# Mutating a nanobody against a cyanobacterial PIN-like protein

An isoleucine on a strand of the target offered a binder two things at once: a backbone to hydrogen-bond with and a greasy side chain to lean on. The target was a DUF5615 family PIN-like protein from Cyanophyceae, and the binder was a nanobody.

Target sequence: MVWQEVCAEKRFFITLDLDFSDVRRFPPGTHPGILLLRSRNRSRQAVLEILTRVVNEQSLTALKGCLVVADEIQTRIRRPLQNP

Starting nanobody: QVQLVESGGGVVQAGGSLRLSCAASGSIGEIVYDAWYRQAPGNVRRLVAAIIVDGGRINYEDSVRGRFTISRDNAENTVSLQMNSLKPEDTAIYYCNVIDEPGGRFTFEESWGQGTQVTVSS

Here is the predicted structure of the unmutated complex.
């Protein structure tokens, strides 16, 4: 239900749930975008530091349709498949 | 789900001041990030100022530091941007951006306002 609302309302989805990393279930380009936060320290402050770094480095608008996986150090972006 | 409404934009002469406000309403979770962005014609949307709520950290774009002040009223869920000593290069559409945590468990929602025009004439 929450996922259907995200897609219907075209909202970028930010989560720690690793199930959303499965590109076969959630192909880039078929959703408004997913930011998956991978934090070893599950404290609120540690999670928010990762979130803040990502949104300061890139507008989430620029990442529309992407699967973005970010941890304390790096951000990896899986983009929708484009016609070459 | 959060609904954002910006106000306070307009036309002003160089050296003047404006105060932008962004009122948040709807099903609001705990707000964890407030920001103002701007987009000048022909350019990408860029960060102007941000507040990270759990730490009280405030960031400003270099070109506005000392002239702009971002502030937040937690009781009214309102974010404001006081813009002083305005310059023609500050002309842009200004957008409010909020990230909240509506259900806990590290699920966050990003919301944007529709933007408010600021025009600074020389």
């Amino acid at each position: 239900m929450v996922w259907q609302e995200v897609c219907a309302e075209k909202r970028f989805f930010i989560t720690l749930d690793l199930d959303f990393s499965d590109v076969r279930r959630f192909p880039p380009g078929t959703h408004p975008g997913i930011l998956l936060l991978r934090s070893r320290n599950r404290s609120r402050q540690a999670v928010l530091e990762i979130l803040t770094r990502v949104v300061n480095e890139q507008s989430l608008t620029a990442l529309k349709g992407c699967l973005v996986v970010a941890d304390e150090i790096q951000t990896r972006i899986r983009r929708p498949l484009q016609n070459p | 789900q959060v609904q954002l409404v910006e106000s306070g934009g307009g036309v002003v002469q160089a050296g003047g001041s404006l105060r932008l406000s962004c009122a948040a309403s709807g099903s609001i979770g705990e707000i964890v990030y407030d920001a103002w962005y701007r987009q000048a014609p022909g350019n990408v949307r860029r960060l102007v100022a941000a507040i990270i709520v759990d730490g009280g950290r405030i960031n400003y774009e270099d070109s506005v530091r000392g002239r702009f002040t971002i502030s937040r009223d937690n009781a009214e869920n309102t974010v404001s941007l006081q813009m002083n000593s305005l310059k023609p290069e500050d002309t842009a559409i200004y957008y409010c951006n909020v990230i909240d945590e509506p259900g806990g468990r590290f699920t966050f929602e990003e919301s944007w306002g529709q933007g408010t025009q600021v025009t600074v004439s020389s």

Every structure here was predicted, and every outcome came from comparing modelled interfaces, with nothing measured. Residues are numbered sequentially along each chain, without an antibody scheme.

Initially, the binder's CDR3 loop lay against that isoleucine, target Ile14, while CDR1 and CDR2 met the target's helical stretch from Arg44 to Val55. Each design was built from the best so far, called the working design, and its mutations were kept only if it ranked higher.

## Phenylalanine in place of Tyr33, leucine in place of Phe106, aspartate in place of Glu110

Tyr33 in CDR1 rested on target Val55. In CDR3, Phe106 lay against target Leu16 and Val47, and Glu110 grazed target Leu60. Predicted binding was essentially unchanged. The binder shifted: Phe33 only brushed target Val55, Leu106 paired backbones with target Ile14, and Asp110 hydrogen-bonded to target Thr61. New bonds may have offset lost packing.

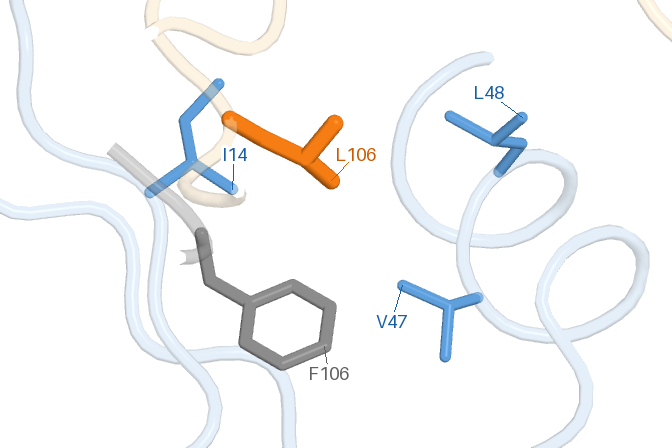
Leucine (orange) in place of Phe106 (gray, old binder overlaid on the new pose), with target Ile14, Val47 and Leu48 in blue. Here and below, any dashes link polar atoms that lie close in one sampled model; some don't hold up in repeat predictions, and the text doesn't count them.

## Leucine in place of Ile52

Ile52 in CDR2 sat against target Thr52. The mutant ranked higher and became the working design. Leu52 reached target Leu48, while in the framework Tyr37 gained a hydrogen bond to the backbone of target Val55 and contact with target Ser59, and Trp112 met target Thr61. Moving the side chain's branch outward may have let the whole binder settle differently.

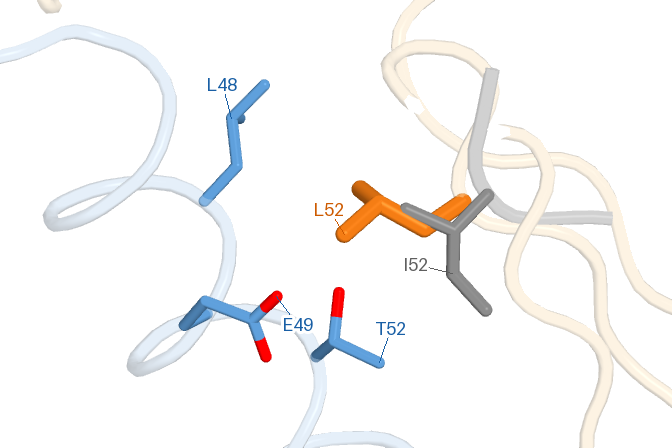
Leucine in place of Ile52, near target Leu48, Glu49 and Thr52.

## Threonine in place of Glu30, proline in place of Arg57, leucine in place of Phe106

Glu30 (CDR1) and Arg57 (CDR2) formed salt bridges with target Arg44 and Glu49 respectively, and Phe106 touched target Leu16 and Val47. The ranking hardly moved. Both bridges disappeared, while Leu106 kept the old partners and added target Arg44. The bridges were perhaps dispensable, or new packing compensated.

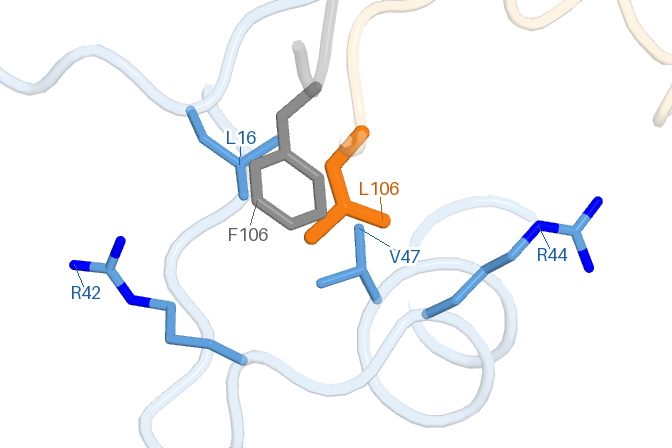
Leucine in place of Phe106, beside target Leu16, Arg44 and Val47.

## Leucine in place of Glu110

Glu110 now leaned on target Leu60. The mutation brought neither a predicted gain nor a loss. Leu110 touched target Ile14 as well as Leu60, but binder Tyr37 left target Ser59, possibly an even trade.

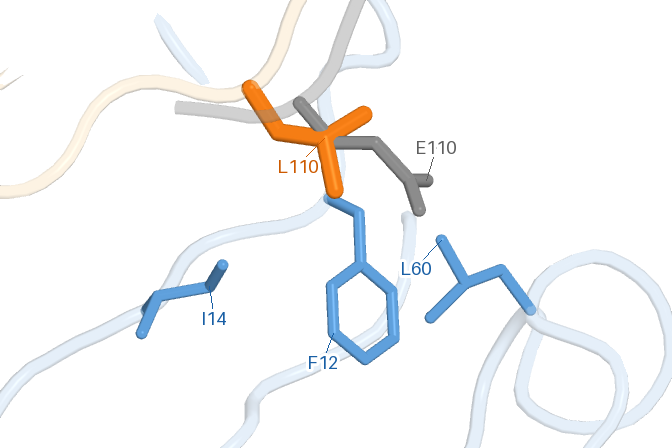
Leucine in place of Glu110, with target Phe12, Ile14 and Leu60.

## Leucine in place of Phe108

Phe108 in CDR3 paired backbones with target Ile14 and filled a hydrophobic pocket of target Ile14, Leu37, Val47, Leu48 and Leu51. Predicted binding was sharply reduced, and the binder could not be placed reliably. Leucine, though greasy, probably filled too little of the pocket.

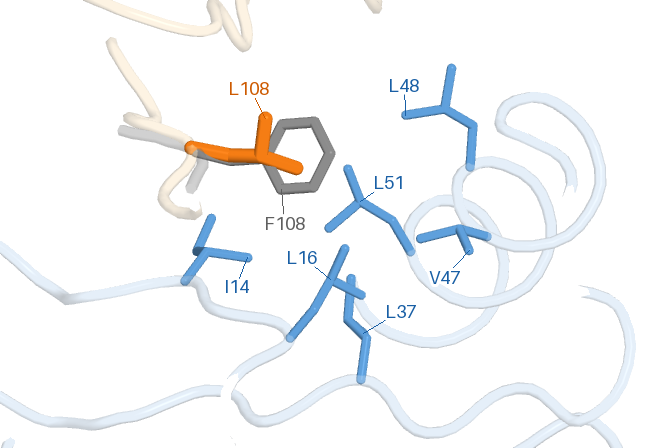
Leucine in place of Phe108, among target Ile14, Leu37, Val47 and Leu51.

## Tyrosine in place of Phe108

Phe108's ring touched only nonpolar side chains, including target Leu51. This design ranked lower. Tyr108 kept the backbone bond and most of the packing but lost target Leu51, and binder Trp112 left target Thr61. The added hydroxyl likely sat poorly in such oily surroundings.

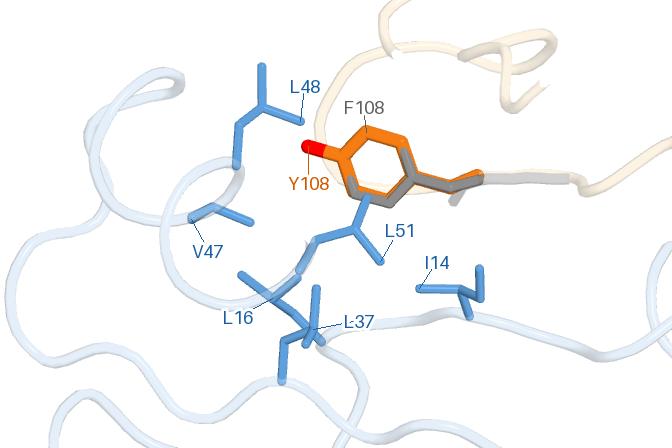
Tyrosine in place of Phe108, among target Ile14, Leu37, Leu48 and Leu51.

## Glutamate in place of Tyr33, aspartate in place of Ala50, valine in place of Phe106

Tyr33 lay on target Thr52 and Val55 and hydrogen-bonded to target Asn56, which Ala50 in CDR2 grazed. Phe106 met target Leu16 and Val47. A large predicted loss followed, with no dependable binding arrangement. Burying new charges may have been costly, although the three effects could not be separated.

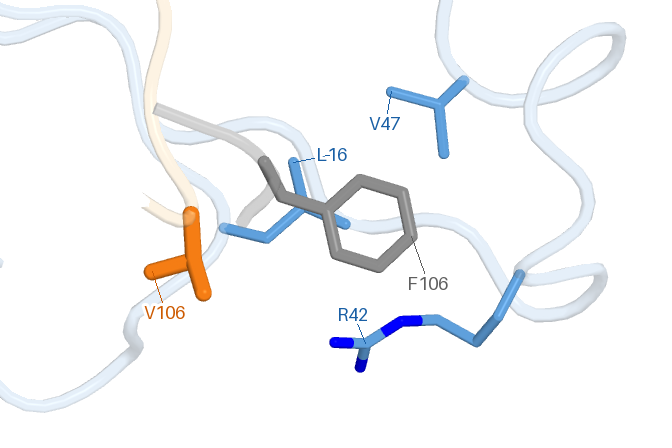
Valine in place of Phe106, overlaid on the earlier pose near target Leu16, Arg42 and Val47.

## Serine in place of Tyr33

Tyr33 spanned target Thr52, Val55 and Asn56 along the helix. With serine, the design ranked far worse and its placement became uncertain. Serine retains a hydroxyl but little bulk, suggesting that this position needed reach and nonpolar surface.

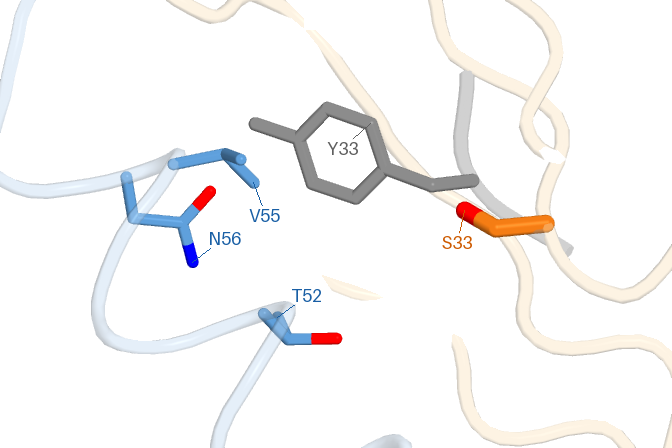
Serine in place of Tyr33, facing target Thr52, Val55 and Asn56.

## Methionine in place of Ile99

Ile99, early in CDR3, pressed against target Leu51. Predicted binding fell steeply, leaving no trustworthy model of the complex. Methionine is longer and more flexible, and may have fitted badly where a compact side chain had sat.

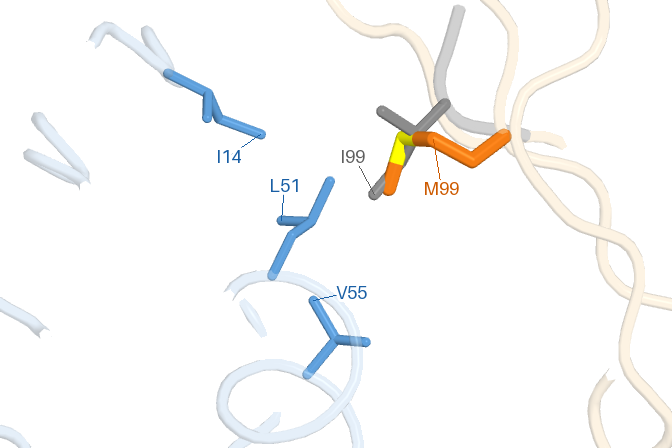
Methionine in place of Ile99, near target Ile14, Leu51 and Val55.

## Methionine in place of Tyr33, lysine in place of Arg57, asparagine in place of Gly103

Tyr33 hydrogen-bonded to target Asn56, Arg57 paired with target Glu49, and Gly103 in CDR3 had no consistent partner. Together the mutations reduced predicted binding. Met33 lay on target Leu51, Thr52 and Val55, but both polar links vanished, as did binder Asp54's bridge to target Arg44. Lys57 and Asn103 only skimmed the target. The losses may have added up, with no single mutation clearly responsible.

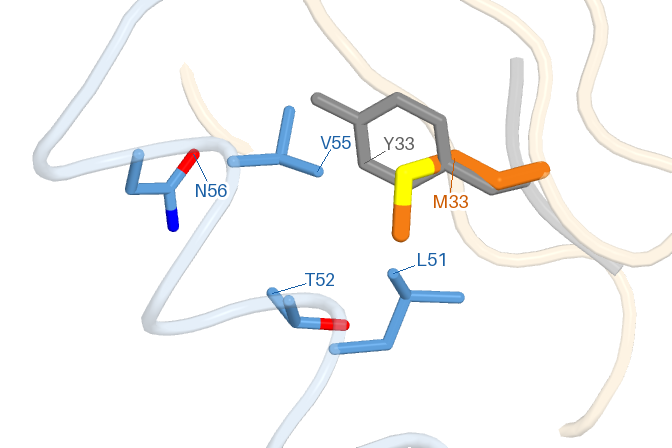
Methionine in place of Tyr33, facing target Leu51, Thr52, Val55 and Asn56.

## Methionine in place of Glu110

Glu110 contacted target Leu60. The design ranked about level with the working design. Met110 kept that contact, so the charge here seemed to matter little.

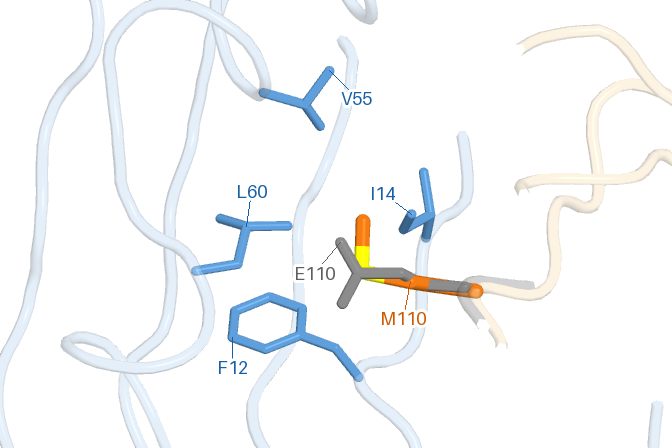
Methionine in place of Glu110, with target Phe12, Ile14 and Leu60.

## Phenylalanine in place of Tyr33, leucine in place of Ile99, tyrosine in place of Phe106

Tyr33 touched target Thr52, Val55 and Asn56, Ile99 met target Leu51, and Phe106 covered target Leu16 and Val47. The result was a predicted loss. Each swap was chemically conservative, and the modelled complex was too uncertain for contacts to explain the drop.

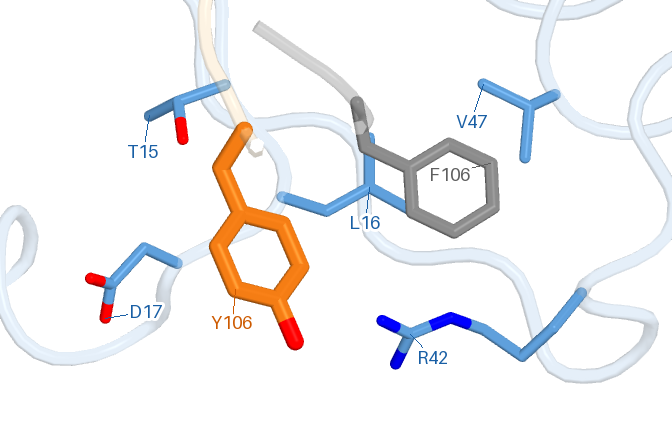
Tyrosine in place of Phe106, overlaid on the earlier pose near target Leu16, Arg42 and Val47.

## Isoleucine in place of Phe108

Phe108 reached from target Ile14 across to the helix at target Leu48. Isoleucine ranked far lower, without a reliable placement. As with leucine, a smaller aliphatic group apparently could not replace the broad, flat ring.

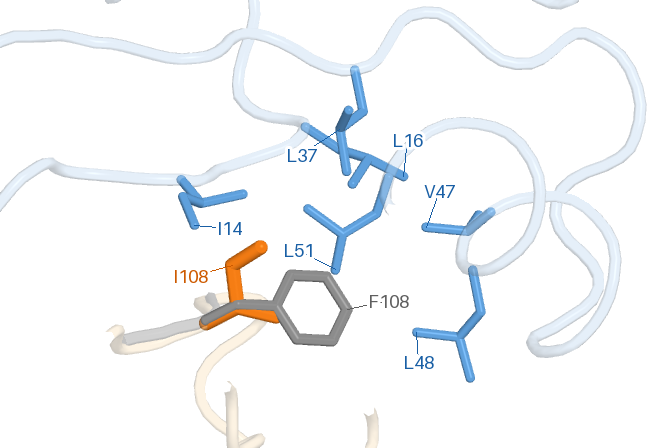
Isoleucine in place of Phe108, overlaid on the earlier pose among target Ile14, Leu37 and Leu48.

## Asparagine in place of Phe108

Phe108's neighbours included target Leu37 and Val47. Predicted binding was greatly reduced, and no convincing complex emerged. An amide would probably give up water there without finding side chains to hydrogen-bond with.

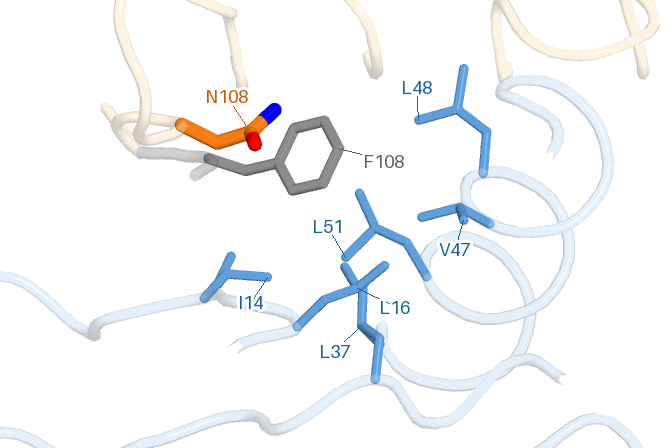
Asparagine in place of Phe108, overlaid on the earlier pose among target Ile14, Leu37 and Val47.

## Valine in place of Ile99

Ile99's partner was target Leu51. Removing a single carbon caused a large predicted loss and left the binder's position unresolved. Valine preserves the branching but may have been too short.

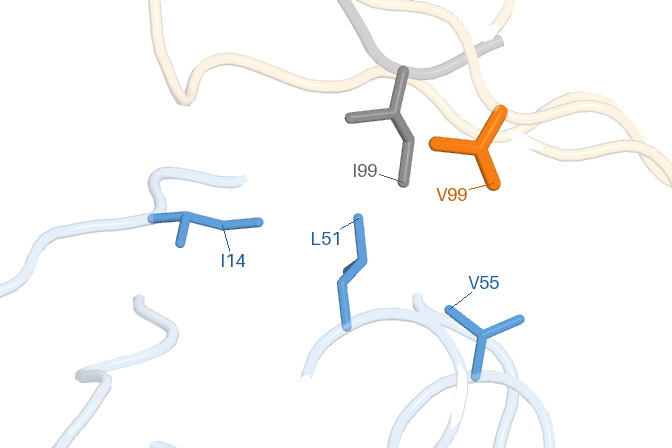
Valine in place of Ile99, near target Ile14, Leu51 and Val55.

## Aspartate in place of Phe108

Phe108 covered target Ile14, Leu51 and their nonpolar neighbours. This design ranked far worse and could not be modelled with confidence. Aspartate likely combined two penalties, an underfilled pocket and a buried charge.

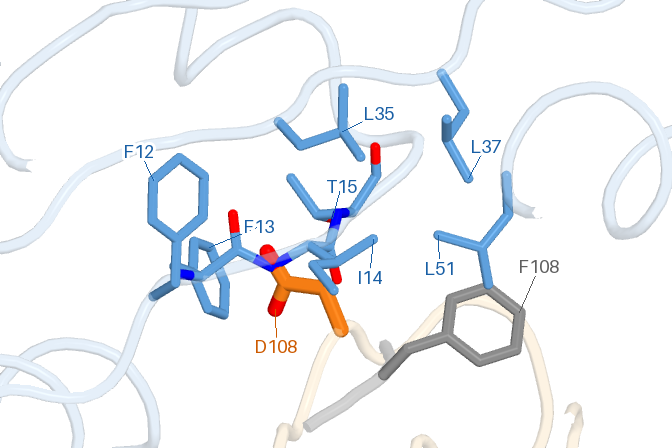
Aspartate in place of Phe108, overlaid on the earlier pose near target Ile14, Leu37 and Leu51.

## Leucine in place of Ile99

Ile99, against target Leu51, was exchanged for its isomer. Predicted binding dropped sharply, and placement was again doubtful. Taken with methionine and valine, this suggested that exact shape mattered here beyond greasiness or volume.

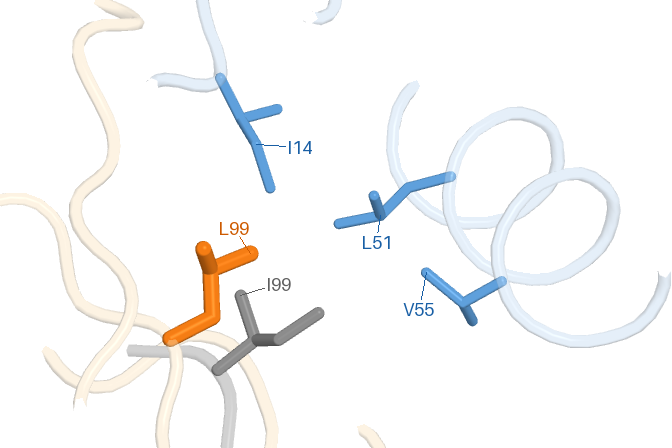
Leucine in place of Ile99, beside target Ile14, Leu51 and Val55.

## Isoleucine in place of Tyr33, asparagine in place of Arg105, leucine in place of Glu110

Tyr33 engaged target Thr52, Val55 and Asn56, Arg105 in CDR3 had no lasting contact, and Glu110 touched target Leu60. Predicted binding improved, and all three mutations entered the working design.

Ile33 rested on target Leu51 and Thr52, Asn105 remained free, and Leu110 stayed on target Leu60. In the framework, Asn59 hydrogen-bonded to target Asn56 and Arg45 met target Ser59 and Thr61, although binder Tyr37 lost contacts and binder Asp54 lost its salt bridge. Leu110 alone had been neutral, so the gain presumably needed one or both of the other mutations.

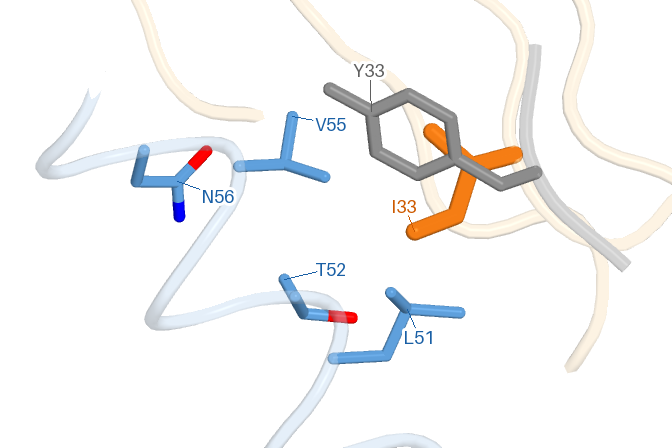
Isoleucine in place of Tyr33, facing target Leu51, Thr52, Val55 and Asn56.

## Aspartate in place of Glu109

Glu109 in CDR3 formed a salt bridge with target Arg11. Shortening it produced a large predicted gain, and the mutation was kept.

Asp109 itself only brushed target Glu9, Lys10 and Arg11, but the binder shifted. Its Asp100 took over the bridge to target Arg11, Gln1 met target Glu9 and Pro102 met target Met1, while binder Val32 and Arg45 lost contacts. Phe106 now occupied the hydrophobic pocket, and Phe108 had moved to target Leu60. The benefit probably came from this realignment of CDR3 along the target strand more than from aspartate's own contacts.

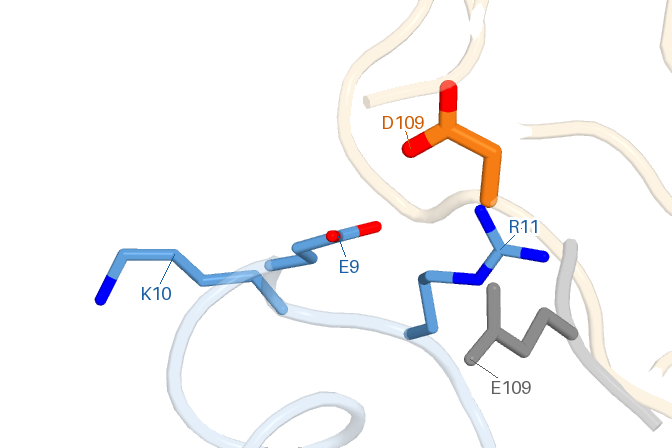
Aspartate in place of Glu109, with the old binder overlaid on the new pose near target Glu9, Lys10 and Arg11.

## What the predictions favored

That last design was the best overall and ranked far above the start, with a confidently predicted interface. It carried Ile33, Leu52, Asn105, Asp109 and Leu110.

Final nanobody: QVQLVESGGGVVQAGGSLRLSCAASGSIGEIVIDAWYRQAPGNVRRLVAAILVDGGRINYEDSVRGRFTISRDNAENTVSLQMNSLKPEDTAIYYCNVIDEPGGNFTFDLSWGQGTQVTVSS

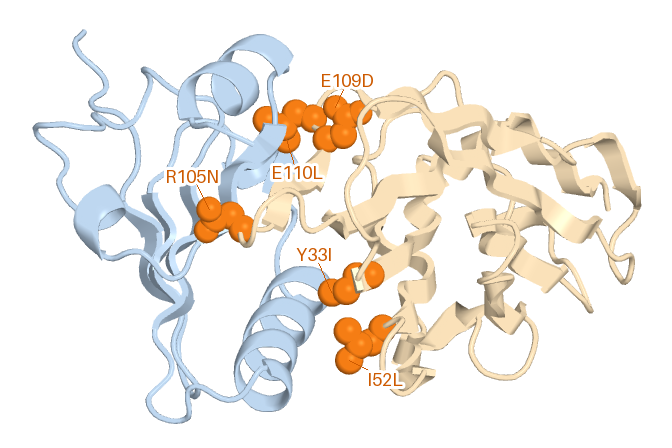
The final complex, with the target pale blue, the binder pale orange and the side chains changed from the start as orange spheres.

The predictions favored a CDR3 running alongside the target strand, with binder Phe106, Phe108 and Leu110 pairing backbones with target Ile14, Phe12 and Lys10 respectively. Polar residues lined this core: binder Asp100 and Glu101 formed salt bridges with target Arg11 and Arg44, and binder Asn105 and Asn59 hydrogen-bonded to target Thr15 and Asn56.

For the pocket between strand and helix, they favored phenylalanine, supplied first by binder position 108 and finally by 106. Against the helix they favored isoleucine at binder position 99, leucine at 52 and a sizeable hydrophobic side chain at 33. The changes to avoid, all tested before the final shift, were a smaller, polar or charged residue in the pocket, a reshaped side chain at 99, and a small polar one at 33.